# Side-chain swaps in a minibinder against an alpha/beta fold hydrolase

Target, an alpha/beta fold family hydrolase from Alphaproteobacteria: MGAATRTIEANGFRFAVDEAGQGDHLALCLHGFPESRFSWRFQLPLLAELGYRAWAPDLRGYGETEPRPQDVASYRIERLLVDVAALIDASGARRVTLIGHDWGAGLAWAFAANRVRPLERLVIMNVPHPAVFAKVIRRSPRQLLRSWYMFLFQIPGLPEWLNTAGDARAIRRAFRGMAVDKTRFPDEVLDRYAHDARRPGAMTGMVNWYRAVMRHPGLMAGPWPKIETPTLVVWGEADAALGLETLDGTDTYVENLTIRRLPGVSHWVQQEAPEQVNAILREWLSGTA

Starting binder, a 63-residue minibinder: MKTEREREVERLLREFRRAMDRLKKNPSDETRDRFVEQFAILVSALTLEEVRELLEEIRRAFR

The site was a largely helical, hydrophobic stretch of the target. Binder helix 2 lay across target Trp148, Phe151, Leu152, Leu158 and Leu162, while helix 3 ran over target Phe151, Gln154, Ile155 and Pro156. Binder helix 1 and the loop after it met target Trp161. At a charged edge of the site, binder Asp29 and Asp33 faced target Arg169 and Arg173.

All structures here were computed, so every effect on binding is a prediction and not a measurement. Each mutant was made from the running best, initially the starting binder, and compared with it.

Mutant 1. D29W replaced binder Asp29 in helix 2, which rested against target Arg169 and formed a salt bridge with it. The mutant's predicted grip on the target was looser than before, and the swap was dropped. No reliable pose emerged to show where the tryptophan went. Exchanging a small acid for a large neutral ring removes the charge pairing, which was a plausible cause.

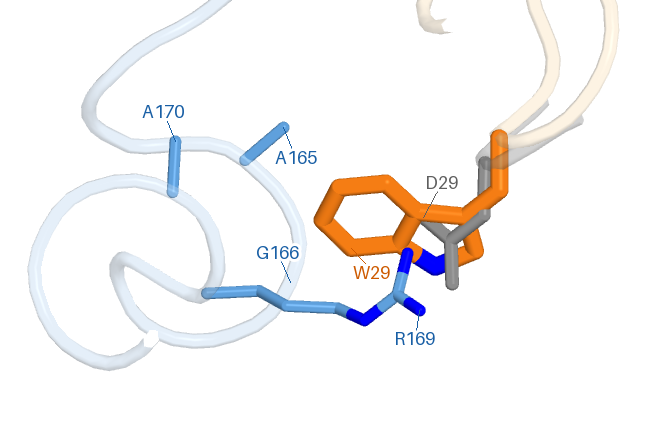
D29W near target Ala165, Gly166 and Arg169, with the old side chain in gray, the new one in orange and target residues in blue. In every panel, a dashed line is a polar contact in that particular model; the text follows the consensus of the predictions, so the two can differ.

Mutant 2. L55F changed binder Leu55 in helix 3, which touched target Phe151, Gln154 and Ile155. In the model, the swap appeared to leave the binder worse at binding the target, and Leu55 stayed. The complex was too uncertain for new contacts to be read. Both side chains are hydrophobic, so the trouble may have been shape, with a rigid ring fitting poorly where a branched chain had sat.

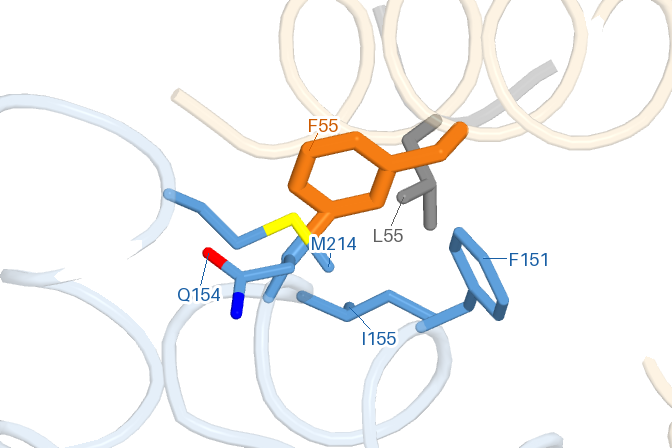
L55F with target Phe151, Gln154 and Ile155.

Mutant 3. D33R+F35Y+R59L altered two helices. In helix 2, binder Asp33 had formed salt bridges with target Arg169 and Arg173, and binder Phe35 had nestled among target Leu152, Leu158 and Leu162. In helix 3, binder Arg59 had leaned on target Pro156. Modelled against the target, the mutant showed a loss in affinity and was set aside. It could not be placed with confidence. An arginine facing other arginines and a hydroxyl among leucines were both plausible liabilities, but none of the swaps was tested alone.

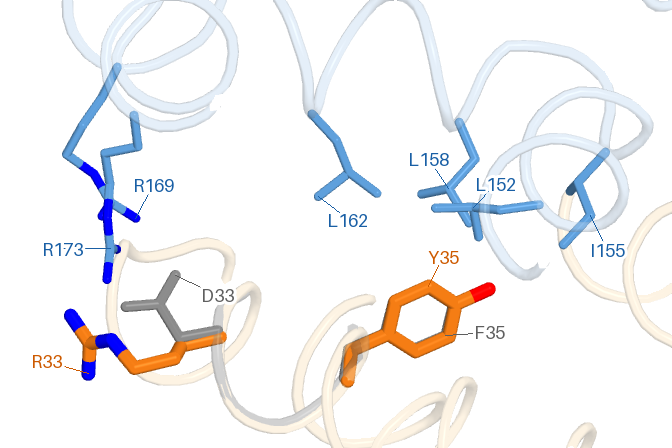
F35Y and D33R, laid onto the earlier design's pose, with target Leu152, Leu158, Leu162, Arg169 and Arg173.

Mutant 4. V51W enlarged binder Val51, a helix 3 residue in contact with target Phe151. Predicted affinity declined from the running best, so the swap was not kept. No dependable binding mode came out of the calculation. Tryptophan is far bulkier than valine and may have needed more room than lay between the helix and the target's ring.

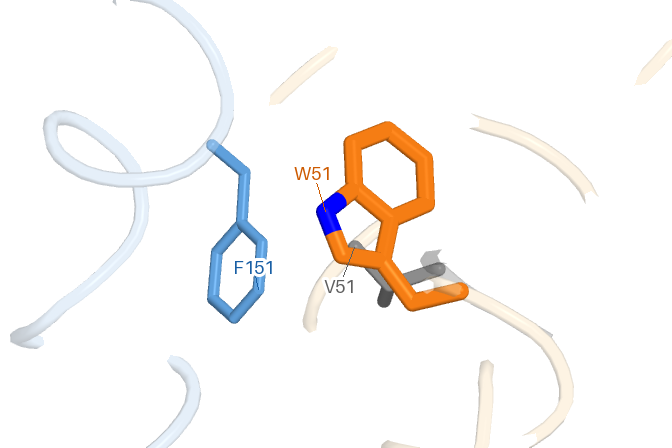
V51W beside target Phe151.

Mutant 5. L23I+F35M+F39H changed binder Leu23 in helix 1, which touched target Trp161, and two aromatic residues in helix 2. Binder Phe35 had faced the target's leucine cluster, and binder Phe39 had met target Trp148, Phe151 and Leu152. Under these swaps, computed binding was worse, and the starting binder remained the running best. The mutant's position on the target was unresolved. A flexible methionine and a more polar histidine may have covered this greasy surface less well, although the isoleucine could also have contributed.

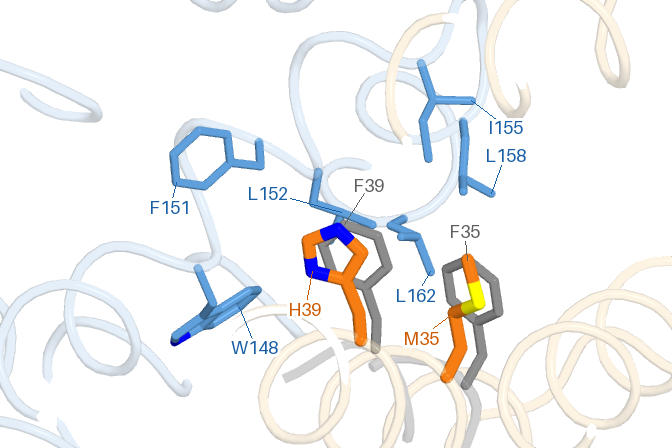
F39H and F35M with target Trp148, Phe151, Leu152, Leu158 and Leu162.

Mutant 6. F39Y added a hydroxyl to binder Phe39, the helix 2 ring lying against target Trp148, Phe151 and Leu152. The swap was predicted to render the binder less sticky toward the target and was discarded. With no trustworthy pose, the reason could only be inferred. A buried hydroxyl needs both space and a hydrogen-bond partner, and this hydrophobic patch may have offered neither.

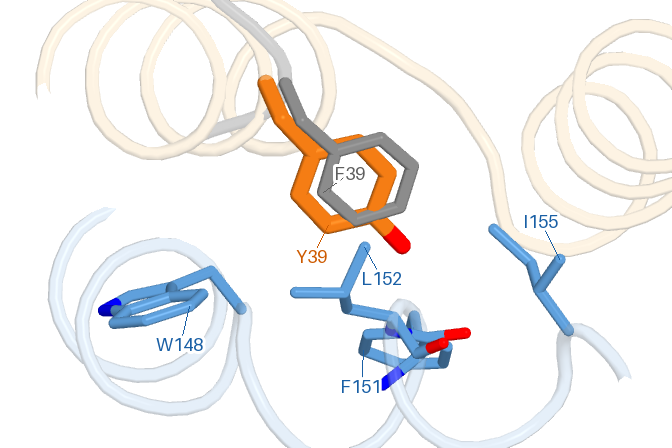
F39Y with target Trp148, Phe151, Leu152 and Ile155.

Mutant 7. V43R put an arginine in place of binder Val43, which sat in helix 2 against target Trp148. The modelled grip was looser than before, and the valine was retained. Where the mutant would sit remained unclear. Arginine can stack on aromatic rings, but fitting a long chain into a valine's space and stripping water from its charge probably cost more than any stacking returned.

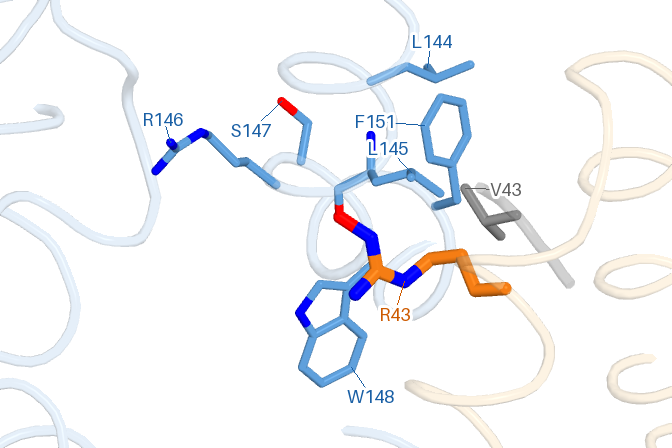
V43R near target Leu144, Leu145, Trp148 and Phe151.

Mutant 8. R59H exchanged binder Arg59, which lay late in helix 3 against target Pro156. In the model, the binder appeared better at binding the target, and this mutant became the running best. Binder His59 touched the same proline, so the contacts alone did not explain the gain. A compact, mostly neutral ring may have suited that nonpolar loop residue better than a long, charged chain.

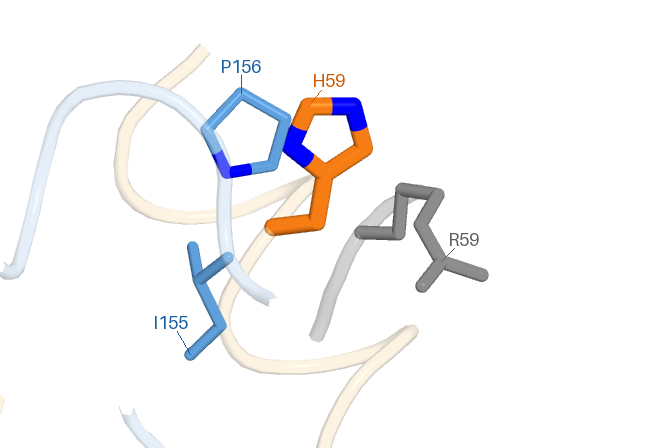
R59H with target Ile155 and Pro156, the old binder laid onto the new pose.

Mutant 9. E49P replaced binder Glu49, near the start of helix 3, which had no lasting contact with the target. The prediction was a gain in affinity, and the swap was carried forward alongside R59H. Binder Pro49 made no steady contact either, so any benefit was presumably indirect. Proline is often tolerated in the first turn of a helix, where its restricted backbone might have helped to hold the neighbouring interface residues in place.

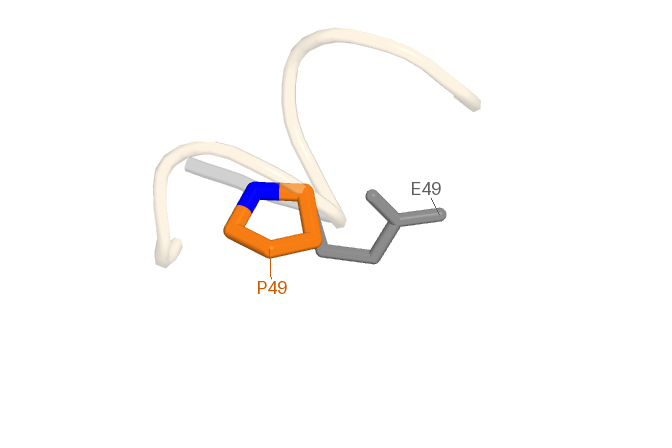
E49P, with no target residue near enough to be drawn.

Mutant 10. P27F changed binder Pro27, in the loop between helices 1 and 2, where it touched target Trp161. Predicted affinity fell far below the running best, and the proline stayed. Binder Phe27 reached target Trp161 and Ala165, but the whole pose shifted. Binder Arg32 lost target Ala165, binder Asp33 lost its salt bridge to target Arg169, and binder Phe35 lost target Leu162. The larger ring, or a loop no longer stiffened by proline, seemed to have bought a local contact at the expense of helix 2.

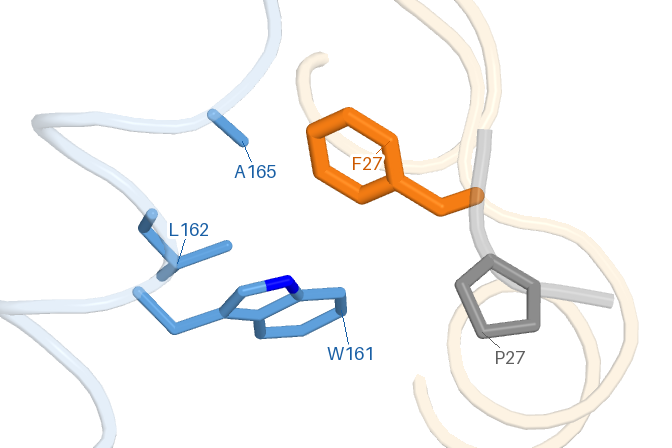
P27F with target Trp161, Leu162 and Ala165.

Mutant 11. V36Q substituted glutamine for binder Val36, a helix 2 neighbour of target Trp148. Under this swap, computed binding was essentially unaffected, and the running best did not change. Binder Gln36 still lay against the tryptophan. Its methylene groups may have supplied much the same contact as valine while the amide stayed within reach of water.

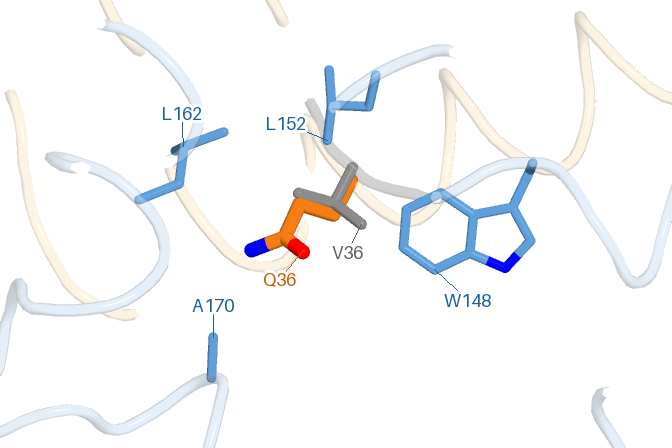
V36Q with target Trp148, Leu152 and Leu162.

Mutant 12. R32K+F35G altered two helix 2 residues. In the running best, binder Arg32 touched target Leu162 and Ala165, and binder Phe35 touched target Leu158 and Leu162. The pair was predicted to make the binder far less sticky toward the target and was rejected. No convincing pose was found. Glycine removes the whole aromatic side chain and also tends to destabilize helices, making it the likelier culprit, but its effect was not separated from that of the lysine.

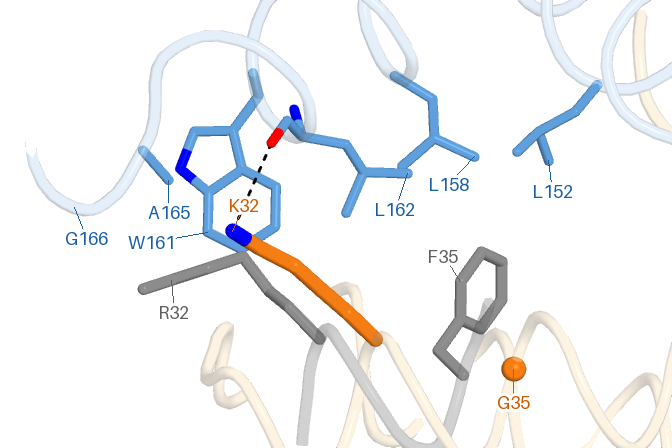
R32K+F35G with target Leu158, Trp161, Leu162 and Ala165.

Mutant 13. L23V+L48R changed binder Leu23 in helix 1, next to target Trp161, and binder Leu48 in helix 3, next to target Phe151. The expected grip was looser than before, so neither swap was kept. Binder Val23 still reached the tryptophan, whereas binder Arg48 had no stable partner on the target. This pointed to lost hydrophobic cover over target Phe151, without excluding a cost from the shorter valine.

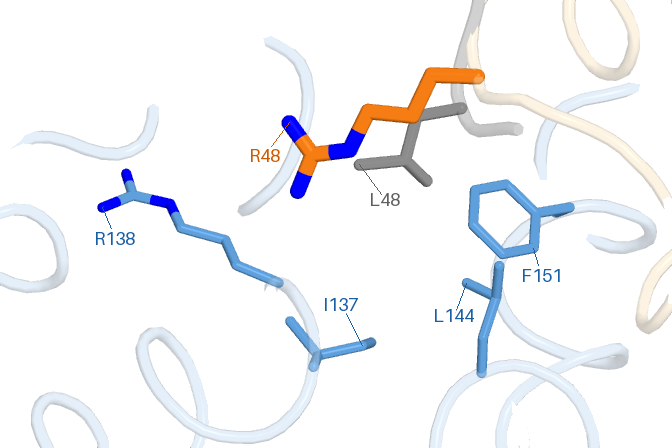
L48R near target Ile137, Arg138, Leu144 and Phe151.

Mutant 14. R32E reversed the charge of binder Arg32, whose side chain ran from helix 2 along target Leu162 and Ala165. In the model, this left the binder worse at binding the target, and the arginine was retained. Binder Glu32 gave up that packing for a salt bridge with target Arg169, while binder Asp33 lost its own bridge to that residue. Elsewhere, binder Asp29 gained a bridge to target Arg173 and binder Phe35 gained contact with target Leu152. The extra acid apparently reshuffled the charge pairs without making up for what was lost.

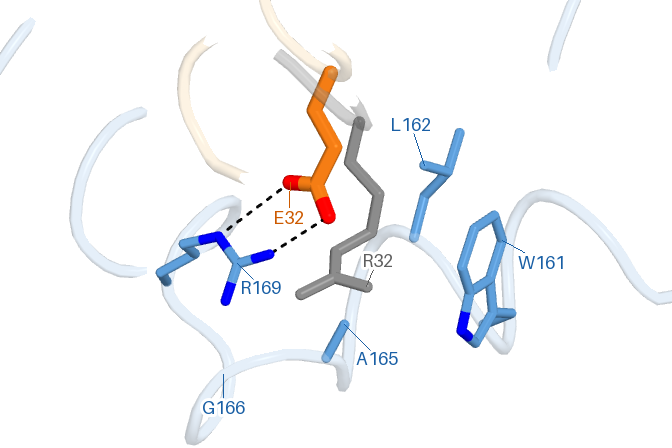
R32E with target Leu162, Ala165 and Arg169.

Mutant 15. V43I+R52G changed binder Val43 in helix 2, which by then touched target Trp148 and Phe151, and binder Arg52 in helix 3, which had no regular contact with the target. The mutant showed a computed gain in affinity and became the running best, with both swaps carried forward. Binder Ile43 met the same two rings, and binder Gly52 stayed out of contact. Isoleucine's extra carbon may have filled the space more snugly, but the contacts did not reveal which swap mattered.

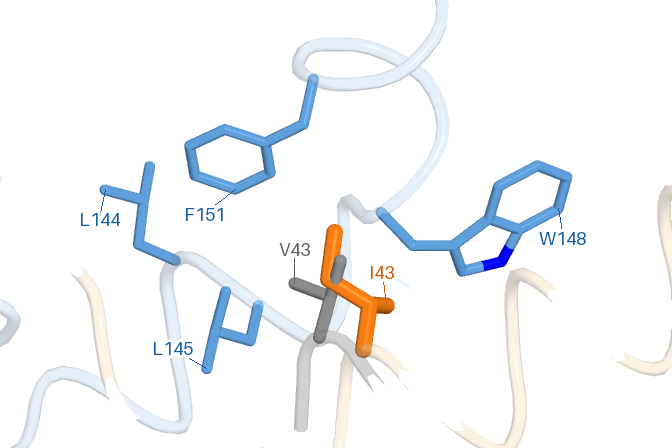
V43I with target Leu144, Leu145, Trp148 and Phe151.

Mutant 16. V36Q+L48F+V51I changed binder Val36 in helix 2, against target Trp148, together with binder Leu48 and Val51 in helix 3, both against target Phe151. Predicted affinity improved over the running best, and all three swaps were adopted. Each new residue kept the old contact, while binder Phe48 also reached target Arg138 and binder Ile51 reached target Leu144. In addition, binder Asp29 regained its salt bridge to target Arg169, and binder Phe35 and Leu55 again met target Leu152 and Gln154, respectively. Since V36Q alone had been neutral in an earlier background, the larger helix 3 side chains were the likelier source of the gain, though their shares could not be separated.

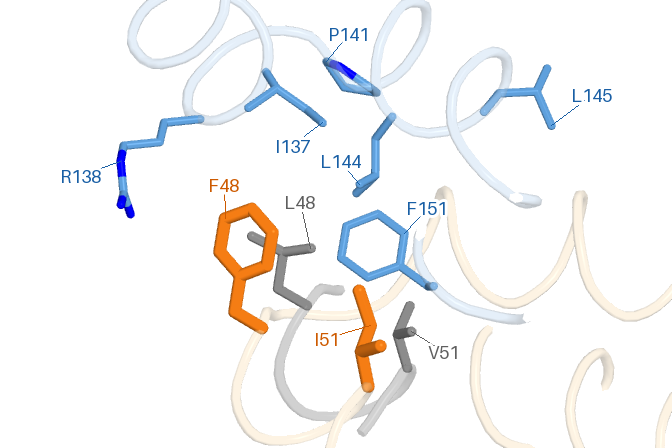
L48F and V51I with target Arg138, Leu144 and Phe151.

Mutant 17. E15K reversed the charge of binder Glu15, a helix 1 residue with no persistent target contact. The swap was predicted to render the binder about as sticky as before and was not adopted. Binder Lys15 did not engage the target either, which suggested that the position lay too far from the site for its charge to matter much.

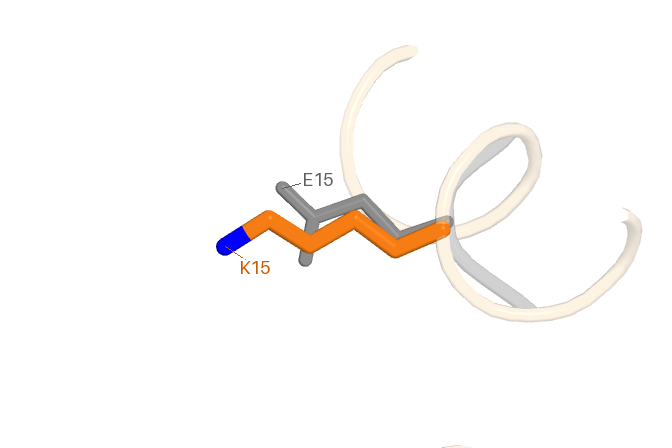
E15K, with no target residue close enough to appear.

The best design overall was mutant 16, which carried V36Q+V43I+L48F+E49P+V51I+R52G+R59H relative to the starting binder. It was predicted to bind far better than the start, and its interface was modelled with confidence.

Final binder: MKTEREREVERLLREFRRAMDRLKKNPSDETRDRFQEQFAILISALTFPEIGELLEEIHRAFR

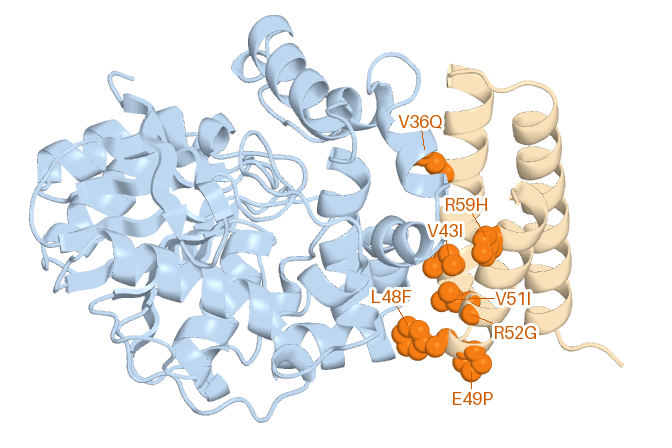
The whole final complex, with the target in pale blue, the binder in pale orange and the side chains that differ from the start as orange spheres.

The predictions favored a closely fitted hydrophobic face. At its centre, binder Phe39 covered target Trp148, Phe151 and Leu152, binder Phe35 covered the leucine cluster, and binder Leu55 spanned target Phe151, Gln154 and Ile155. Every mutant that altered one of these three was predicted to bind worse, although position 35 was only ever changed in combination. Around target Phe151, the favored designs carried modestly larger nonpolar side chains, namely binder Ile43, Phe48 and Ile51, each introduced with other swaps.

Toward the edges, the predictions favored binder His59 against target Ile155 and Pro156, binder Leu23 and Pro27 against target Trp161, and binder Arg32 along target Leu162 and Ala165. They also favored keeping acids at binder positions 29 and 33, opposite target Arg169 and Arg173. Binder position 36 accepted valine or glutamine, and binder Pro49 helped without a steady target contact. The changes to avoid, on these predictions, were polar or charged groups in the hydrophobic centre, large rings at binder positions 27, 51 and 55, and swaps that gained a new contact by displacing established packing or salt bridges.